# A nanobody against a Burkholderiales RidA family protein

The nanobody covers a surface of this RidA family protein where strands meet a helix, with loops along the rim. Nonpolar side chains there sit among hydroxyl groups and charges. All structures and outcomes described here come from computation, not from experiment.

Target sequence: MNLTDNQLPFSKIRSTNGLVFLSGELPIPDAGPIPDGIAPQTNLTLERIDASLRTVGLSLADVVQVTVHLARAEDFAEFNATYRKHFQTPYPTRTTVVAQLLVPGARIEITVTAAARLETEAMSDAR

Starting binder sequence: QLQLVESGGGLVQAGGSLRLSCTASGSADAMGWFRQGPGKEREFVASIIWSDNSPYYVDSVKGRFTISRDNAKNTLYLQMNSLKSEDTAVYYCAAEESGYPSSRHHWGKGTRVTVSS

A model of the two together, with the target as the first chain:
């Protein structure tokens, strides 16, 4: 494996056996500060996750597991109302907990696992 | 500053073939091809997640396009066969790179493919 001297000790995306794992995502915009409030931070974080998945031909619709780290327990209700808008049934599995986040100003970090469709070998499964 | 340089676009008759290349200036965790036809939104074409070399394709190109890589050269290829007029578009290379405090998404400048009937 290529171990570049400037690469952080984690991957953005890894896949194995039809599952796609993303590193945790934060509400950091391309330019400017982290947005104020849990609702815009939730939207931005999920939009960034969706963009990363779309690079590999997937979207939030393919997510099967979500881990949510909130900085504050009192943010849960507004986070959940905002989060709901990004998913359809059946919803991914989810763990939501409070944690001290490492990036100042961030109130949320989200990690997802998606399921990819496997190519071609499904056609040979006719029995 | 991961930079992506595409090449290989051009004019080709329907039924013909082209091979696109995208060279990255460093390592990426995933790379892919997108295209934007006249008056259309950009759409996904094909991708590889670098760690396991598993390809993904949009349905409209399956069986006609093949994505591959040369890991030593940090280069992604798209072999396009049996081209149709609806494949006419600017083709963009994209890459996903881990980053702190947040991940980075990169786009190339694009290479134009015109399929004439």

Numbering runs sequentially along each chain, with no antibody scheme, and residues belong to the binder unless marked as the target's. The target's strands supply I13, R14, S15 and V20, and its helix supplies R48, A51, S52, T55 and V56. Each mutant is built on and compared with the working design, the best so far, which is initially the starting binder.

## Loop contacts and their neighbours

Problem: In the model, does A30L/G99L tighten or loosen the complex?

Solution: It loosens the modelled complex greatly. A30 only grazes target I13 and V56, as G99 does target L8 and F10. With both leucines, the binder has no reliable placement. Added bulk or lost glycine flexibility could be responsible, but this pair alone cannot show which swap matters.

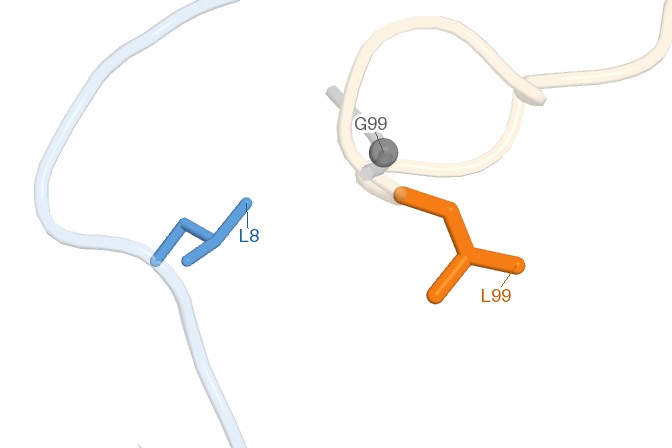
G99L beside target L8, with the old residue in gray, the new side chain in orange and the target in blue. In every panel, a dashed line is a polar contact in that particular model; the text follows the consensus of the predictions, so the two can differ.

Problem: What would you expect from S47L/Y100W?

Solution: Expect much weaker binding, with no dependable pose. S47 touches target V56 and hydrogen-bonds to its backbone, while Y100 rests on target L8. Leucine cannot make that bond, and tryptophan may be too large for the loop, so either could contribute.

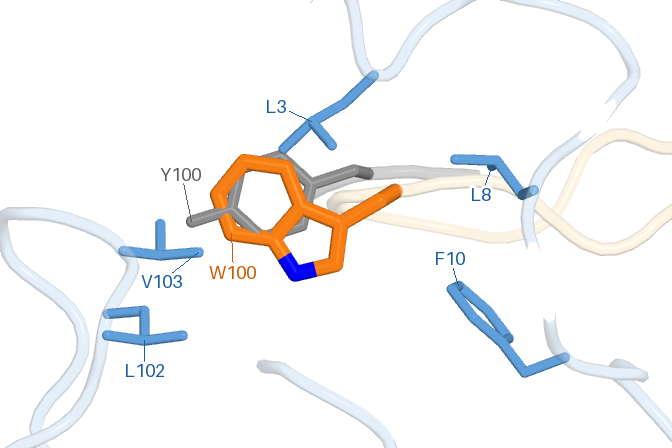
Y100W among target L3, L8, F10, L102 and V103.

Problem: Does D29G/D52Q make the binder less sticky toward the target?

Solution: Yes, far less sticky in the prediction, which settles on no clear arrangement. D29 lies against target S11 and K12 and bonds to the latter's backbone, while D52 hydrogen-bonds to target S15. Glycine removes one side chain and glutamine lengthens and neutralizes the other, possibly disturbing both links.

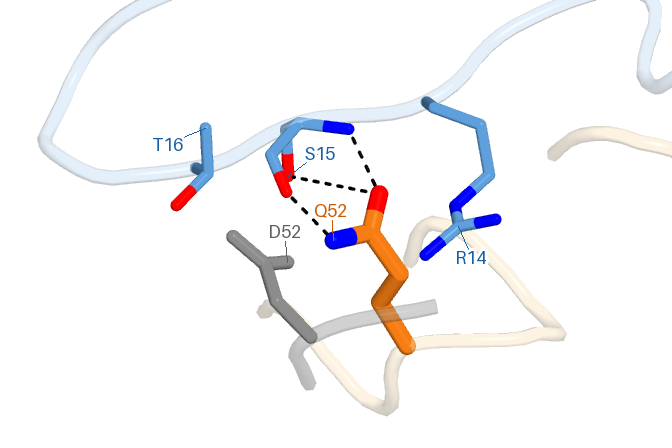
D52Q near target R14, S15 and T16.

## Along the helix

Problem: Could E96S boost affinity for the target?

Solution: No, predicted affinity falls sharply, and the pose becomes uncertain. E96 reaches target K12, S52 and T55, hydrogen-bonding to the last two. Serine can also form hydrogen bonds, but is probably too short to fill this space between loop and helix.

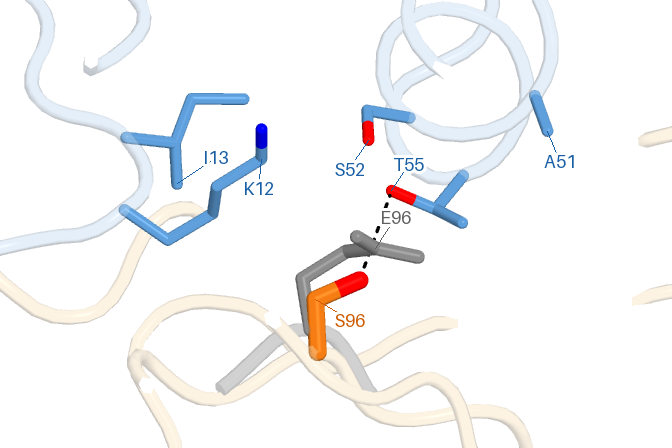
E96S with target K12, I13, A51, S52 and T55.

Problem: What happens to binding when the binder carries S102T?

Solution: Predicted binding stays about level. S102 touches target I28 and hydrogen-bonds to target E25 and R48. Threonine retains a hydroxyl and keeps all but the bond to target E25, suggesting that this bond is dispensable. The swap is not carried forward.

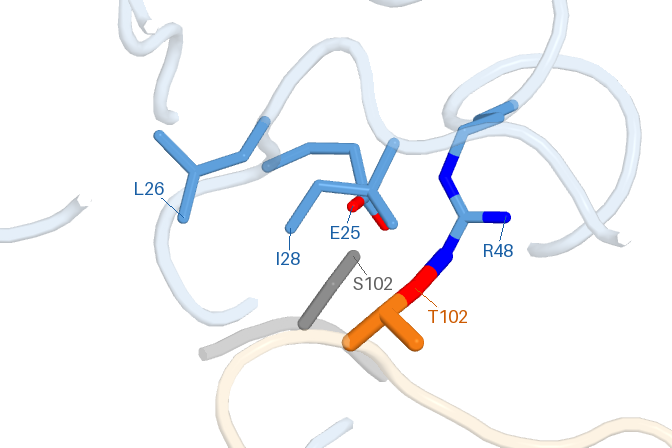
S102T beside target E25, L26, I28 and R48.

## Across the strands

Problem: Does S51R/D52S tighten or loosen the computed complex?

Solution: It loosens it severely, leaving no credible docking in the model. S51 touches and hydrogen-bonds to target R14, and D52 bonds to target S15. Adding a positive charge while removing a negative one beside that arginine plausibly causes repulsion, though the two effects cannot be separated.

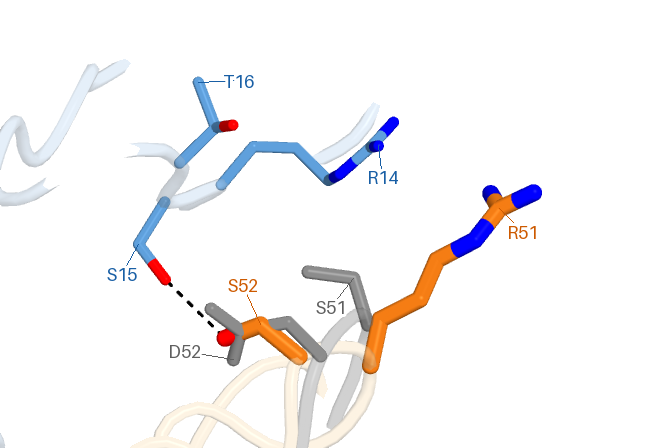
S51R/D52S facing target R14, S15 and T16.

Problem: What should you expect if the binder receives I49D?

Solution: Expect far weaker binding. I49 spreads across target I13, R14, S15, V20 and V56, bridging strands and helix. With aspartate, the model cannot place the binder reliably, probably because a charge is costly to bury against this largely nonpolar patch.

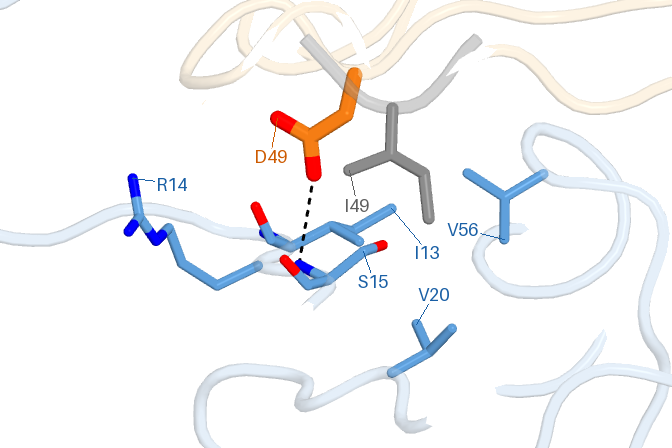
I49D among target I13, R14, S15, V20 and V56.

Problem: With I49P/P101T, does the binder become less sticky?

Solution: Yes, it is predicted to be much less sticky, with no settled pose. I49 loses the side chain that covers the strand patch, and P101 loses the ring resting on target I28. Adding one proline and removing another may also reshape the backbone at either site.

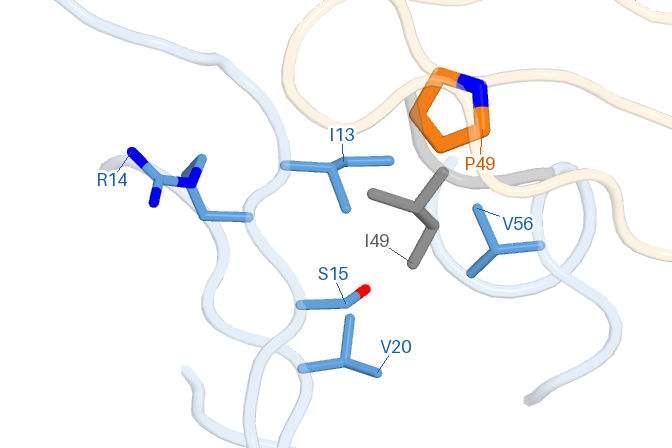
I49P with target I13, R14, S15, V20 and V56.

Problem: Could A30L raise affinity for the target?

Solution: Yes, predicted affinity rises, and A30L enters the working design. Where alanine only brushes target I13 and V56, leucine sits against target I13 and T55, apparently filling spare room. D52 gains a salt bridge with target R14, S47 moves its hydrogen bond from the backbone of target V56 to that of target T55, and I49 loses touch with target V20. The result points to G99L, alone or in combination, as the liability in A30L/G99L.

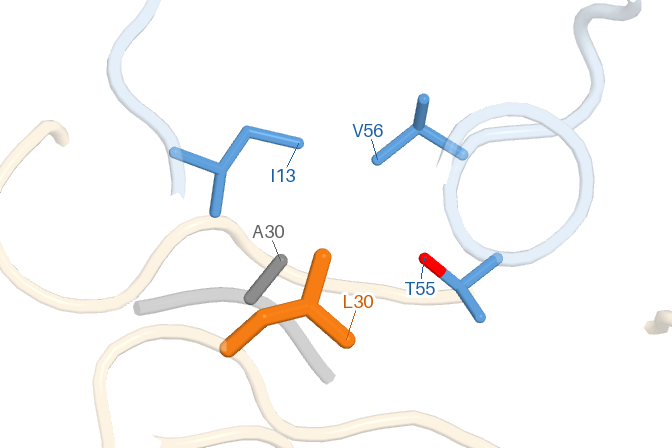
A30L beside target I13, T55 and V56.

## Around the rim

Problem: How does binding respond to D52T/P101Y?

Solution: It is predicted to deteriorate badly, and no convincing complex forms. In the working design, D52 pairs with target R14 and bonds to the backbone of target S15, while P101 leans on target I28. Threonine gives up the charge, and tyrosine replaces a compact, rigid residue with a bulky one. Either might explain the loss.

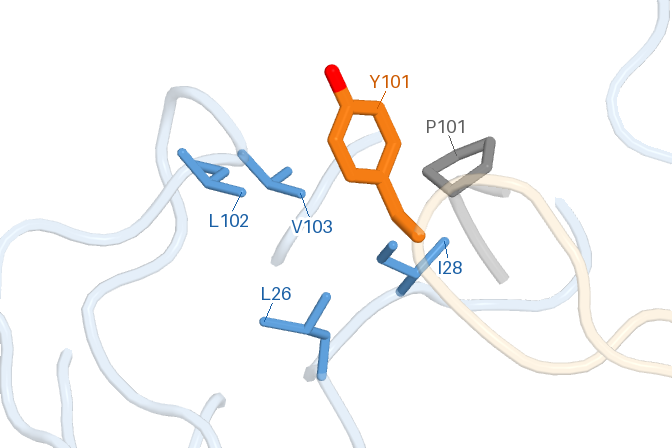
P101Y near target L26, I28, L102 and V103.

Problem: Is the modelled complex tighter or looser with D52Y/Y56N?

Solution: It is modelled as far looser, with an uncertain orientation. Y56 in the working design hydrogen-bonds to target S15 and covers target V20 and V56. Asparagine is probably too small and polar to cover those valines, while tyrosine at 52 cannot keep the salt bridge to target R14.

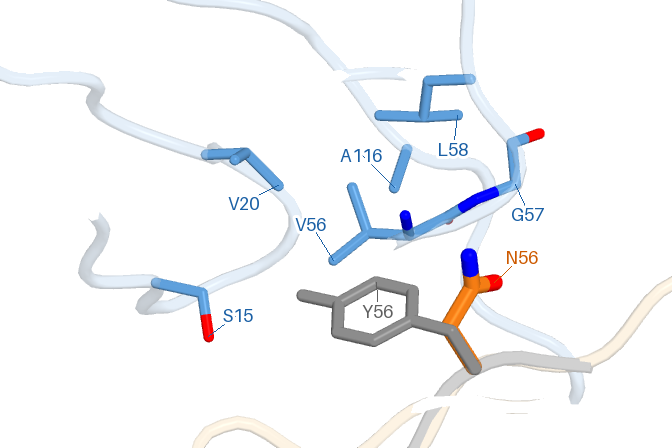
Y56N laid onto the working design's pose, near target S15, V20, V56 and A116.

Problem: What would you expect of S47K/S103T?

Solution: Expect a steep drop in binding and no trustworthy pose. S47 bonds to the backbone of target T55, and S103 nestles against target K12. Long, charged lysine or branched threonine may crowd a site that accommodates serine, but neither is tested alone.

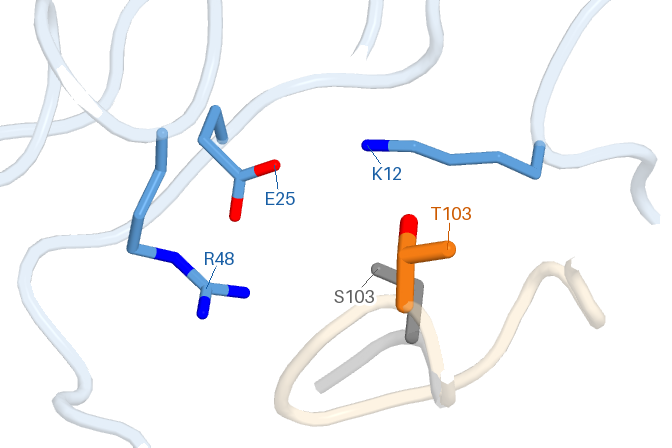
S103T laid onto the working design's pose, with target K12, E25 and R48.

Problem: Is the Y56H/Y100D mutant less sticky toward the target?

Solution: Yes, far less so according to the model, which finds no secure placement. Y56 contacts target S15, V20 and V56, and Y100 lies on target L8. Histidine offers a smaller, more polar ring, and aspartate brings charge toward a leucine, so nonpolar contact may suffer at both sites. The working design still carries only A30L.

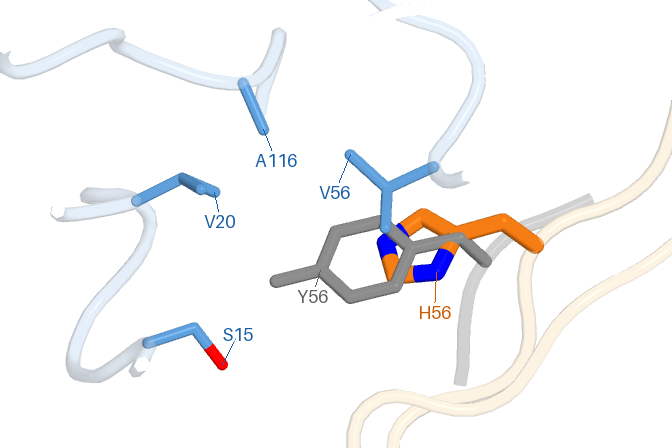
Y56H beside target S15, V20, V56 and A116.

## Where helix, loop and strands meet

Problem: Could N53G/E96I boost affinity?

Solution: Yes, computed binding improves, and both swaps join the working design. With L30 present, E96 only skims target K12, S52 and T55, whereas isoleucine fits against all three. Position 53 makes no lasting target contact before or after. H105 gains contact with target A51 and a hydrogen bond to target S52, and I49 gains contact with target S15, although D52 loses its salt bridge to target R14. Better packing at 96 is a plausible explanation, but glycine could also help through the backbone.

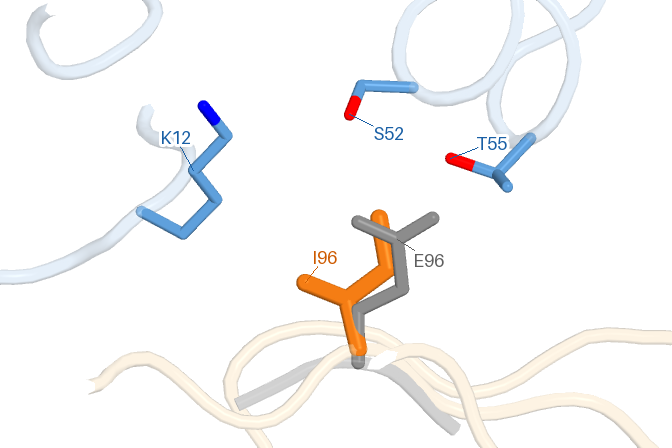
E96I facing target K12, S52 and T55.

Problem: What happens to binding with I96T?

Solution: Predicted binding weakens, so I96 stays. Threonine keeps isoleucine's contact with target K12 but not those with target S52 and T55. S98 gains contact with target F10, but L30 leaves target I13, and hydrogen bonds disappear between Y56 and target S15 and between the S103 backbone and target R48. Threonine is branched like isoleucine, so its smaller size and greater polarity are the likely drawbacks.

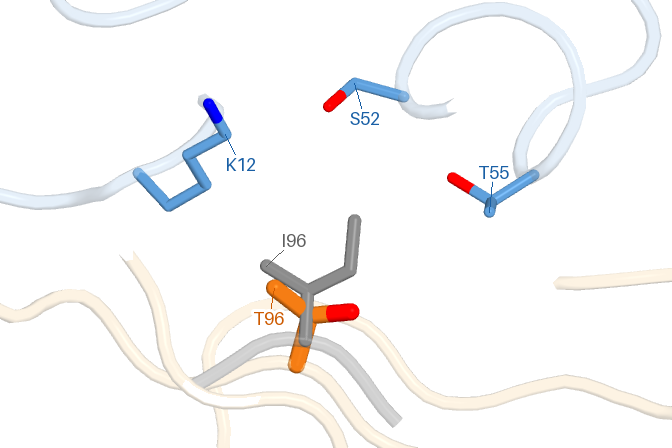
I96T facing target K12, S52 and T55.

Problem: In the model, does I96L tighten or loosen the complex?

Solution: Neither; modelled binding is about the same, and I96 is retained. Leucine keeps target K12 and S52 and trades target T55 for I13. S103 gains a hydrogen bond to target E25, while I49 loses target R14 and S15, and D52 loses its bond to target S15. Similar nonpolar bulk seems to matter more than where the chain branches.

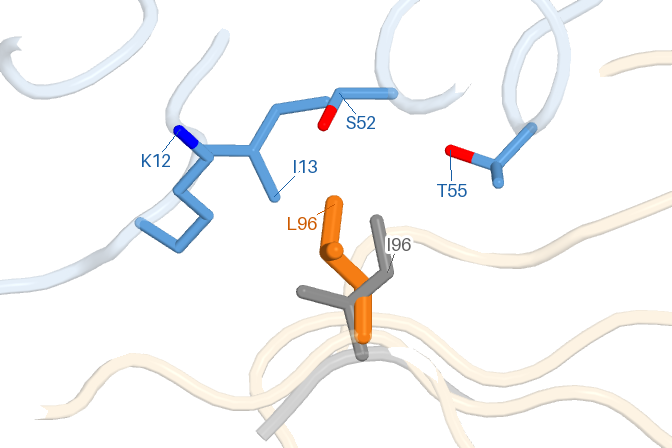
I96L with target K12, I13, S52 and T55.

Problem: What would you expect if Y56L/S102L were applied?

Solution: Expect much weaker binding, without a well-defined pose, so neither swap is kept. Leucine at 56 lacks the hydroxyl that bonds to target S15 and the ring that covers target V20 and V56. At 102, where serine touches target I28, leucine may be too bulky. The share of each swap is unknown.

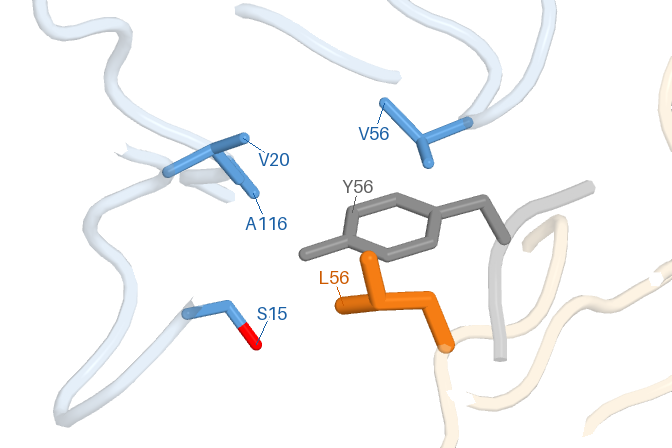
Y56L near target S15, V20, V56 and A116.

## The whole interface

The best design in the series carries A30L/N53G/E96I. Its predicted binding is far better than that of the starting binder, and its interface is modelled with moderate confidence.

Final binder sequence: QLQLVESGGGLVQAGGSLRLSCTASGSADLMGWFRQGPGKEREFVASIIWSDGSPYYVDSVKGRFTISRDNAKNTLYLQMNSLKSEDTAVYYCAAIESGYPSSRHHWGKGTRVTVSS

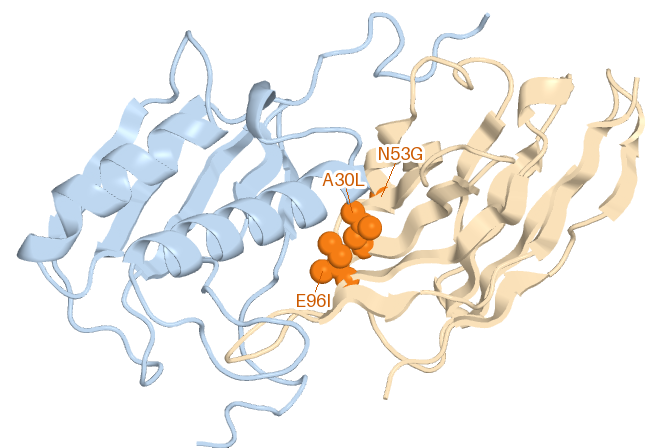
The final complex, with the target in pale blue, the binder in pale orange and the side chains that differ from the start as orange spheres.

Against this target, the predictions favor nonpolar side chains at three central positions: leucine at 30 against target I13 and T55, isoleucine at 49 across the strands and target V56, and isoleucine or leucine at 96 between target K12 and the helix. Single swaps support each choice, and they argue against aspartate at 49 and small polar residues at 96.

Around this centre, the favored design keeps short polar side chains: D29 bonds to the backbone of target K12, S47 to that of target T55, S51 to target R14 and D52 to target S15. Y56 combines a hydrogen bond with cover for target V20 and V56, while Y100 lies against target L3, L8 and V103. Compact G99, P101, S102 and S103 remain, with threonine tolerated at 102, and G53 is carried without a separate test.

Most evidence for these outer positions comes from paired swaps, so individual requirements are less certain. Taken together, the predictions favor keeping both tyrosines, avoiding positive charge beside target R14, and leaving bulky side chains out of positions 47, 99, 101 and 102.